The target is a bacterial DUF2188 domain-containing protein: MPKRVTYDVQRAKEQGGWDVVKERGSTVSHHNTKEPAIESAVRRAKQESLGEVRIKGLDGKIQDERTYGKDPYPPKG

The starting antibody Fv, numbered sequentially along its heavy chain (HC) and light chain (LC): VH: QVHLVQSGAEVKKPGASVKVSCKASGYTLSLGNMHWVRQAPGQRLEWMGWIGGYFGSTRYSQKFQDRVTITRDTSASTAYMELSSLRSEDTAVYYCALNRDYTDSSGLNIWGQGTMVTVSS VL: DIVMTQSPDSLAVSLGERATINCKSSQNLFDSNNGKDYLAWYQQKPGQPPKLLFYWASTRASGVPDRFSGSGSGTDFTLTISSLQAEDVAVYYCHQYQYTPETFGGGTKVEIK

Predicted starting complex, target first:
């Protein structure tokens, strides 16, 4: 089973703006606004065998999430 | 300025369903999440769940998970909460609420006006 | 589920005097990753939605008068009104939003003595 790779979209507290942060890793992109950060995270997650995007609010709480996977038996419908 | 405007009061019979709408203005719904909280007369606030605006993912309180469906239409800037198999104890004011995502803040700082749902025989 | 216990259930305070409301959480609300307690306070008047007063236990929401203060950490939290005004008559609720389901305290009704 492929290991899940998670990309967090979160507030960049020191710089302002929004970071895309790889799980337990470094910032992989920085954006002035939230929507471009989400789009970057989605693009990166889709390139993974099993990728996840978590969207966090300004307070660090998860507001939304989606998983992208190359599942040989994808979920029905 | 951010506003949440909810649909009007409803009277329902036991066993029916209700769907409450919450329209956001001055706020980009796709960039945050919308919470639903209810309050029975004289009782504490009770969190029901939230929906993410961008992907539409949901989190529900286990108490309501079998009966509640939260949805949204981002093009209409509107969220919906549907509660099925209504009982008299579901009589409450239903609120939508959010944290405005454009400031360094937390907590539910924007609330709809509330929708009274009365369930009676 | 996290139980939020408020005390007292109601209190009557003379105008200009101090009102103190306590909230105890059945679990620690401190998030070590963010360094914050995920505890909020709301004021609610009859026929109105709740109004946020504090978040992260002690951070004042916009437009909240200086006479209000929030304090505490972990499991024990306090909302204080240093000099009660007539417009402060309301029910006050604490709210934990660290864990799902989010839960509220039972409320404390503040009245003028």
């Amino acid at each position: 089973m492929p290991k899940r790779v998670t990309y967090d979209v979160q507030r960049a507290k020191e710089q302002g703006g929004w970071d895309v942060v790889k799980e337990r890793g470094s910032t992989v992109s920085h954006h002035n606004t939230k929507e471009p950060a989400i789009e970057s995270a989605v693009r990166r997650a889709k390139q993974e065998s099993l990728g996840e995007v978590r969207i966090k609010g300004l307070d660090g709480k998860i507001q939304d999430e989606r998983t992208y996977g190359k599942d040989p038996y994808p979920p029905k419908g | 300025q951010v506003h949440l405007v909810q649909s009007g009061a409803e009277v329902k019979k036991p066993g029916a369903s209700v769907k409450v709408s919450c329209k956001a203005s001055g706020y980009t719904l796709s960039l945050g999440n919308m919470h639903w909280v209810r309050q029975a007369p004289g009782q504490r606030l009770e969190w029901m769940g939230w929906i993410g605006g961008y992907f539409g993912s949901t989190r529900y309180s286990q108490k309501f998970q079998d009966r509640v469906t939260i949805t949204r239409d981002t093009s209409a800037s509107t969220a919906y909460m549907e509660l099925s198999s209504l009982r008299s104890e579901d009589t409450a004011v239903y609120y939508c609420a959010l944290n405005r995502d454009y400031t360094d803040s937390s907590g539910l700082n924007i609330w709809g006006q509330g929708t009274m749902v009365t369930v009676s025989s | 589920d996290i139980v939020m216990t408020q005390s007292p259930d109601s209190l009557a305070v003379s105008l200009g005097e101090r009102a103190t409301i306590n909230c105890k959480s059945s679990q620690n609300l401190f998030d070590s990753n963010n360094g914050k307690d995920y505890l909020a306070w709301y004021q609610q008047k009859p026929g109105q939605p709740p109004k946020l007063l504090f978040y992260w236990a002690s951070t004042r929401a916009s437009g909240v008068p200086d006479r209000f203060s929030g304090s505490g950490s972990g499991t024990d939290f306090t909302l204080t009104i240093s000099s009660l005004q007539a417009e402060d008559v309301a029910v006050y609720y604490c709210h934990q939003y660290q864990y799902t389901p989010e839960t509220f305290g039972g409320g404390t009704k503040v009245e003028i003595k």

All structures here, and all gains, losses and neutral effects, are computational estimates rather than measurements.

After HC Phe55 to Leu, HC Asp104 to Asn and HC Ser105 to Ile, the binder is predicted to hold the target far more loosely than the starting design does. HC Phe55 originally lies against target Val42, Val53, Ile55 and Asp64 through Arg66, while HC Asp104 pairs with target Arg11. Leucine may underfill that surface and asparagine lacks the charge, but no reliable pose emerges to check either idea.

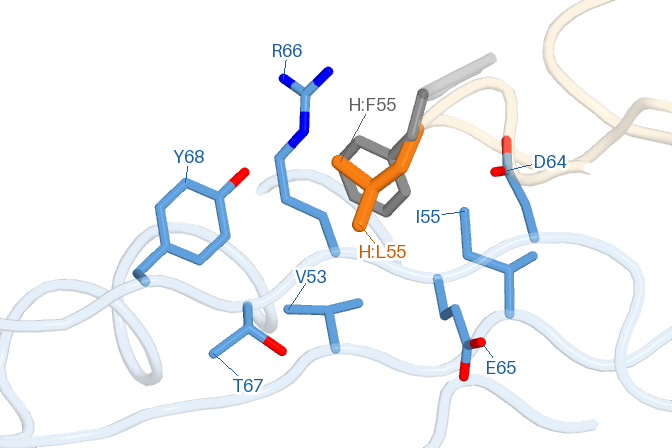
HC Phe55 to Leu near target Val53, Ile55 and Arg66, with the old side chain gray, the new orange and the target blue. Only one of the repeated predictions is pictured each time, with dashes for its possible hydrogen bonds; some don't hold up in repeat predictions, and the text doesn't count them.

Carrying HC Ile51 to Thr, HC Phe55 to Tyr and HC Ser57 to Tyr, the binder is greatly impaired in predicted binding. Its placement is uncertain. Possibly the added hydroxyl at HC 55 suits the nonpolar patch poorly, or tyrosine cannot fit where HC Ser57 hydrogen-bonds to target Asp64 and Glu65.

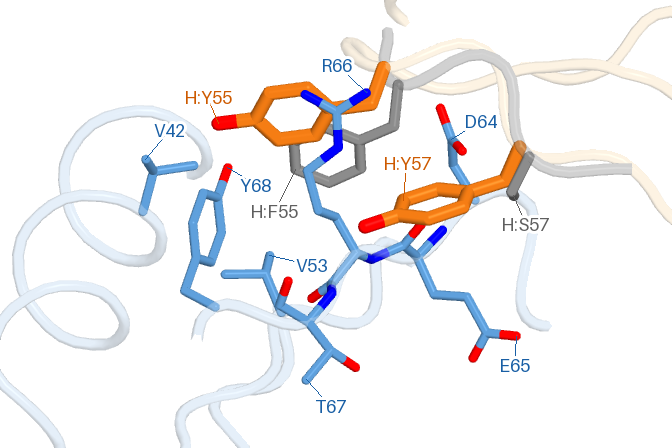
HC Phe55 to Tyr and HC Ser57 to Tyr, overlaid on the earlier pose beside target Val42, Asp64 and Glu65.

When LC Tyr38 to Leu is applied, modelled binding strengthens, and this variant becomes the working design. Leucine gives up a hydrogen bond to the target Asp59 backbone and only grazes target Lys61, against which LC Tyr97 now rests. Salt bridges also disappear elsewhere, so the contacts do not readily explain the gain.

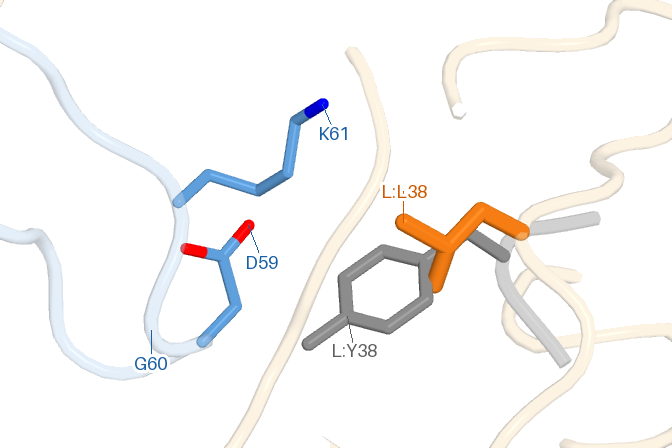
LC Tyr38 to Leu beside target Asp59, Gly60 and Lys61.

After HC Leu31 to Ile, HC Ile51 to Phe and HC Ser57 to Ala, the predicted hold is much looser than the working design's. Alanine keeps the backbone bond to target Asp64 but lacks the hydroxyl that bonds to target Asp64 and Glu65. HC 31 also loses its backbone bond to target Lys34. Either loss could contribute.

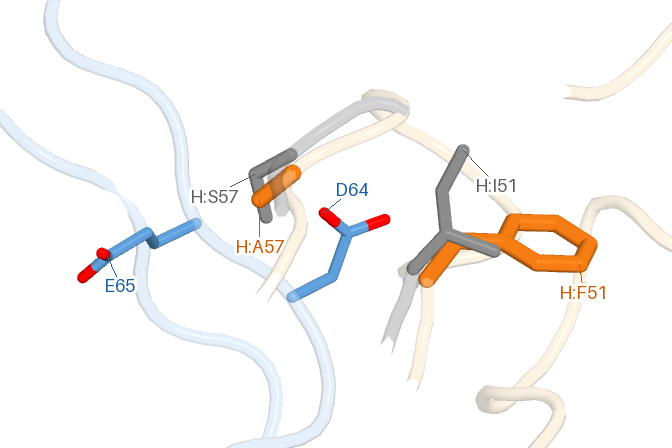
HC Ser57 to Ala and HC Ile51 to Phe, with target Asp64 and Glu65.

With HC Asn33 to Gln, computed binding is severely impaired. The longer amide hydrogen-bonds to target Gln63, where asparagine simply rests against it. However, the binder shifts, losing backbone bonds from HC Leu31 to target Lys34 and from HC Gly53 to target Asp64. The extra reach seems to cost more than it earns.

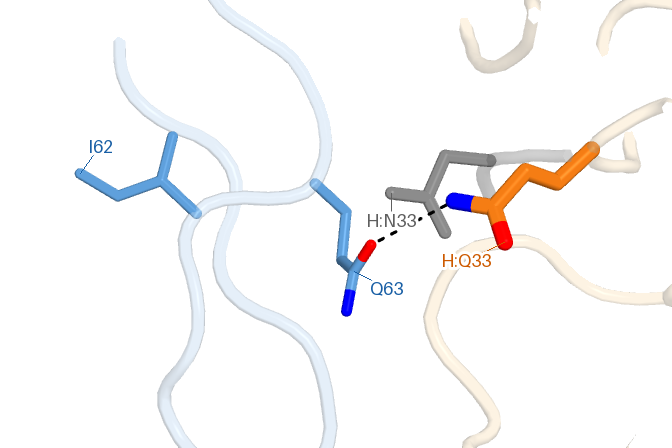
HC Asn33 to Gln beside target Ile62 and Gln63.

When HC Met34 to Ile, LC Lys36 to Leu and LC Tyr97 to Ser are applied, binding is expected to strengthen, and all three are carried forward. The new residues hardly reach the target, and LC 97 largely releases target Lys61. The benefit may be indirect: HC Trp50 now meets target Ile62, LC Trp56 meets target Leu58, and HC Asp104 forms a salt bridge with target Arg11.

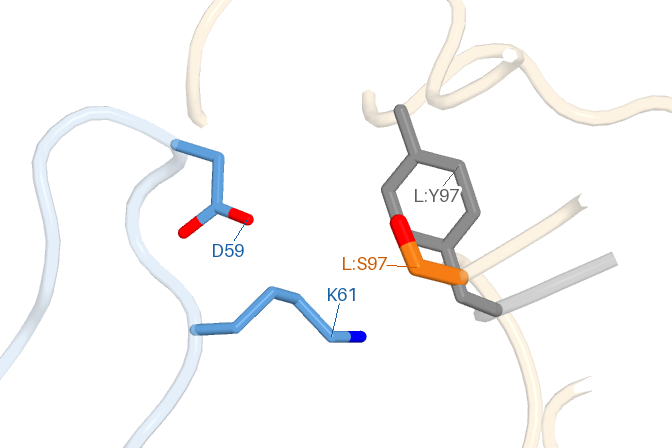
LC Tyr97 to Ser, with target Asp59 and Lys61.

After HC Gly52 to His, HC Tyr54 to Phe and LC Asn34 to Asp, the binder is predicted to hold on far more loosely. No dependable pose results. Histidine may crowd target Gln63 and Asp64, and aspartate may repel target Asp59, whose backbone LC Asn34 hydrogen-bonds. The effect of removing the tyrosine hydroxyl cannot be separated out.

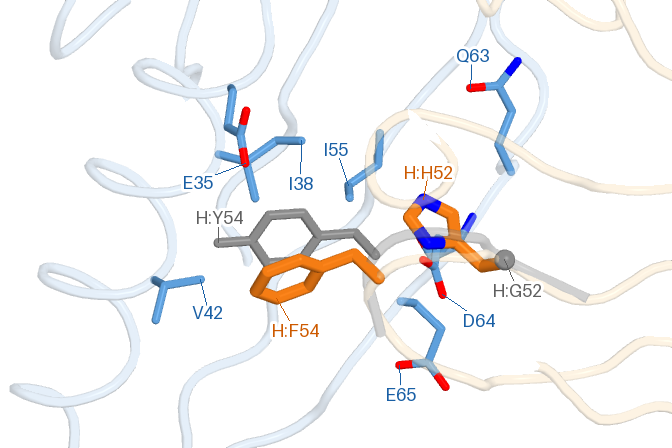
HC Tyr54 to Phe and HC Gly52 to His, overlaid on the earlier pose near target Ile38, Ile55, Gln63 and Asp64.

Carrying HC Tyr54 to Trp, HC Asp104 to Tyr and LC Leu38 to Ile, the binder is strongly impaired in modelled binding. Tryptophan still covers target Ile38 and Ile55. Meanwhile HC 104 trades its salt bridge for packing against target Lys61 and Gln63, and LC 38 lets go of that lysine, so the larger ring need not be responsible.

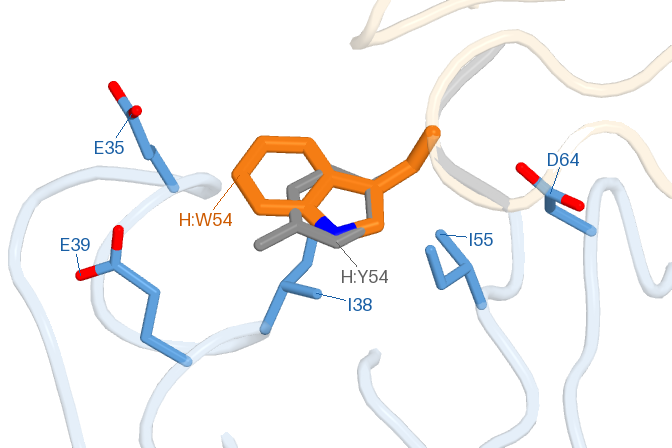
HC Tyr54 to Trp among target Glu35, Ile38, Ile55 and Asp64.

When HC Tyr54 to Arg is applied alone, predicted binding weakens sharply. The variant cannot be placed reliably, but a flexible, charged side chain is plausibly a poor replacement for a ring lying on nonpolar target Ile38 and Ile55.

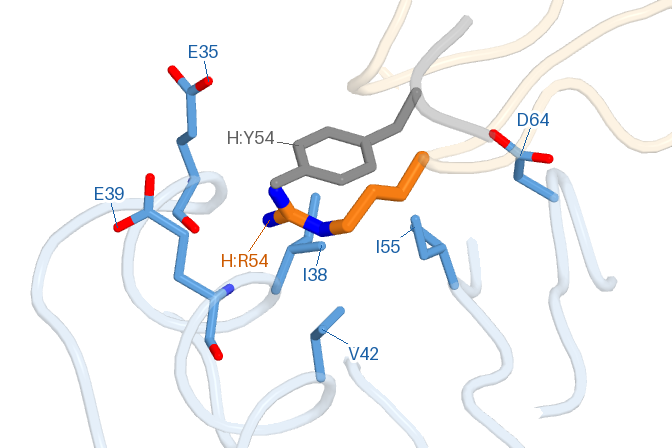
HC Tyr54 to Arg, overlaid on the earlier pose near target Glu35, Ile38, Glu39 and Ile55.

After HC Tyr54 to Val, LC Asp31 to Ser and LC Ser97 to Leu, the computed hold is much looser. Valine still touches both target isoleucines, though it probably covers less of them. HC Ser57 loses its contacts with target Glu65, and a new bond from LC Ser31 to the target Asp59 backbone apparently fails to compensate.

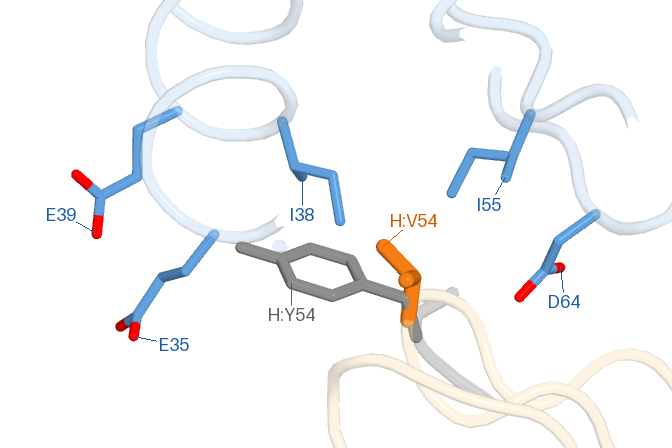
HC Tyr54 to Val beside target Ile38, Ile55 and Asp64.

Carrying HC Gly53 to Leu, HC Arg100 to Ser and LC Asn33 to Ser, the binder improves in predicted binding and becomes the working design. Leucine preserves glycine's backbone bond to target Asp64, and neither serine makes substantial contact. HC Asp101 now settles against target Leu58, suggesting a helpful loop adjustment that cannot be assigned to any one substitution.

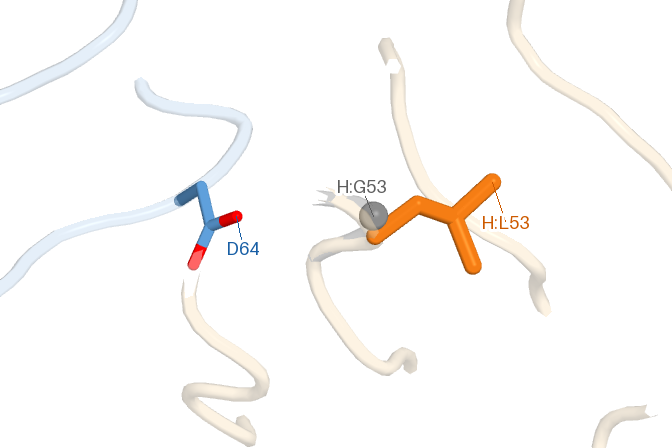
HC Gly53 to Leu beside target Asp64.

When HC Leu31 to Ile, HC Ile34 to Leu and HC Leu108 to Ile are applied, binding is expected to stay about the same, and none is kept. HC Ile31 lies more fully against target Lys34, Glu35 and Ile38. Perhaps offsetting this, HC Asn33 and HC Asp101 lose hydrogen bonds to the target backbone.

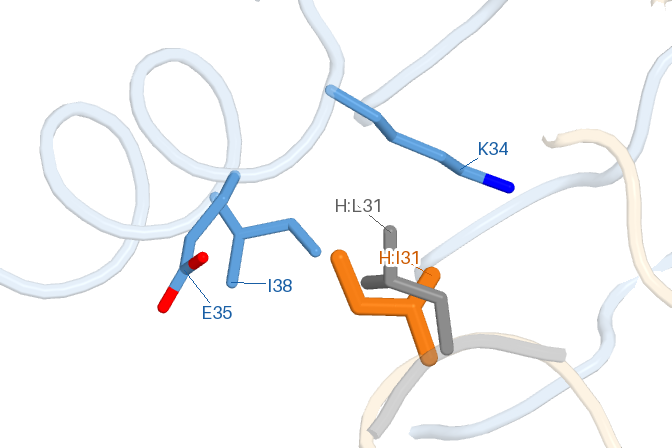
HC Leu31 to Ile beside target Lys34, Glu35 and Ile38.

After HC Asn99 to Ser, LC Asp37 to Asn and LC Leu38 to Tyr, the binder is predicted to hold about as tightly as the working design, which stands. The restored tyrosine bonds to the target Asp59 backbone again. HC Asp104 takes over the salt bridge to target Lys34 while HC Asp101 sheds contacts, apparently an even exchange.

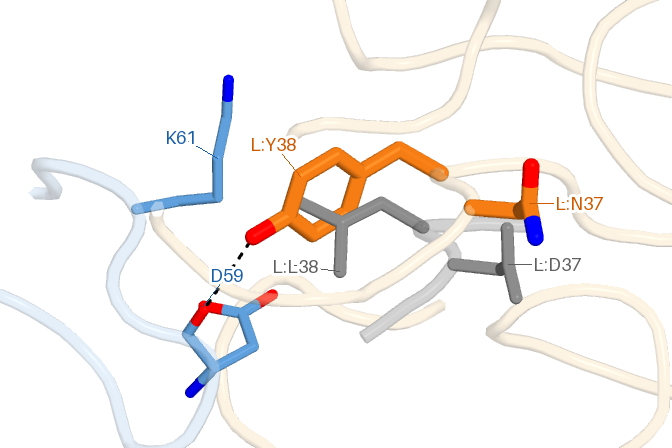
LC Leu38 to Tyr and LC Asp37 to Asn, with target Asp59 and Lys61.

With HC Asp104 to Pro, modelled binding is impaired. Proline rests on target Leu58, which aspartate only brushes, but HC Asp101 loses its packing with target Trp18, its salt bridge to target Lys34 and its bond to the target Leu58 backbone. Proline's restricted backbone probably reshapes the loop.

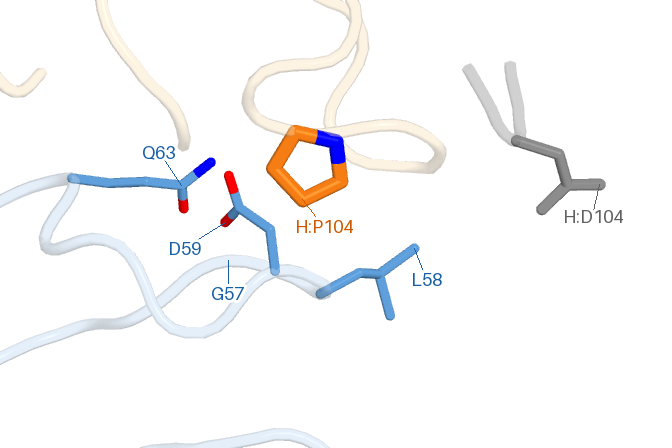
HC Asp104 to Pro near target Gly57, Leu58 and Asp59, with the earlier binder overlaid on the new pose.

When HC Asn99 to Gln is applied, predicted binding is essentially unchanged, and the substitution is not retained. Asparagine skims target Gln63, whereas glutamine hydrogen-bonds to target Asp59. Such a bond may only repay the cost of displacing water.

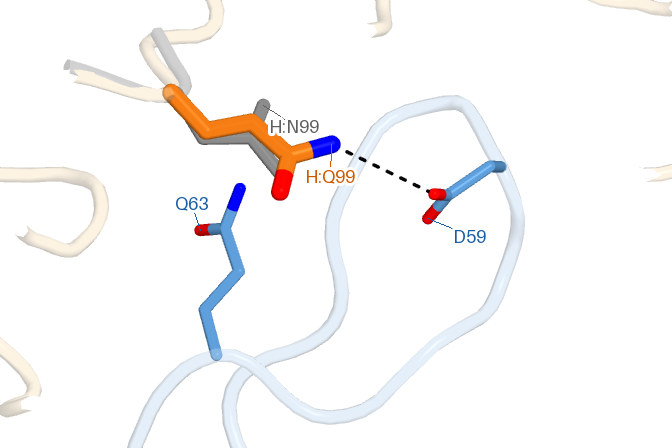
HC Asn99 to Gln, with target Asp59 and Gln63.

The best design combines HC Met34 to Ile, HC Gly53 to Leu, HC Arg100 to Ser, LC Asn33 to Ser, LC Lys36 to Leu, LC Tyr38 to Leu and LC Tyr97 to Ser. Its interface is confidently modelled, and it is predicted to bind far better than the start.

Its sequence: VH: QVHLVQSGAEVKKPGASVKVSCKASGYTLSLGNIHWVRQAPGQRLEWMGWIGLYFGSTRYSQKFQDRVTITRDTSASTAYMELSSLRSEDTAVYYCALNSDYTDSSGLNIWGQGTMVTVSS VL: DIVMTQSPDSLAVSLGERATINCKSSQNLFDSSNGLDLLAWYQQKPGQPPKLLFYWASTRASGVPDRFSGSGSGTDFTLTISSLQAEDVAVYYCHQSQYTPETFGGGTKVEIK

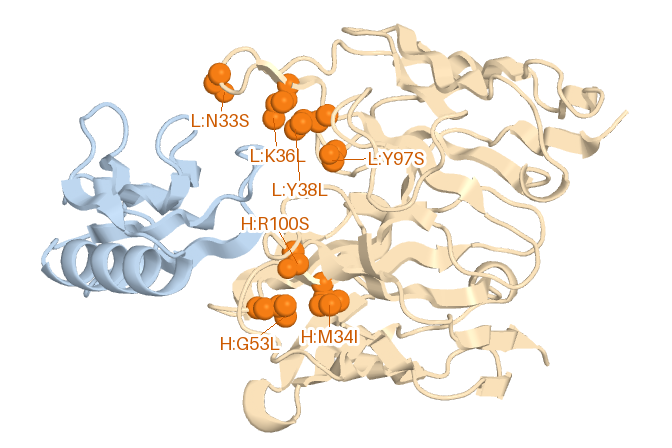
The final complex, with the target pale blue, the binder pale orange and side chains that differ from the start as orange spheres.

The predictions favor a binder whose HC 53, 54, 55 and 57 make backbone hydrogen bonds to the target strand around Asp64. They favor keeping aromatic HC Tyr54 and Phe55 over target Ile38, Val42, Val53 and Ile55, a small hydroxyl at HC 57, and a short amide at HC 33 against target Gln63. Of these positions, only HC 33 and 54 are tested singly.

Around this core, the favored model has an acidic HC 101 paired with target Lys34, a neutral amide at LC 34 bonding to the target Asp59 backbone, and nonpolar LC Leu36, Leu38 and Trp56 along the target loop from Leu58 to Lys61. The predictions argue against arginine at HC 54, glutamine at HC 33, proline at HC 104 and, less certainly, bulk at HC 52 or 57. A new contact appears to be worth little when it displaces established ones.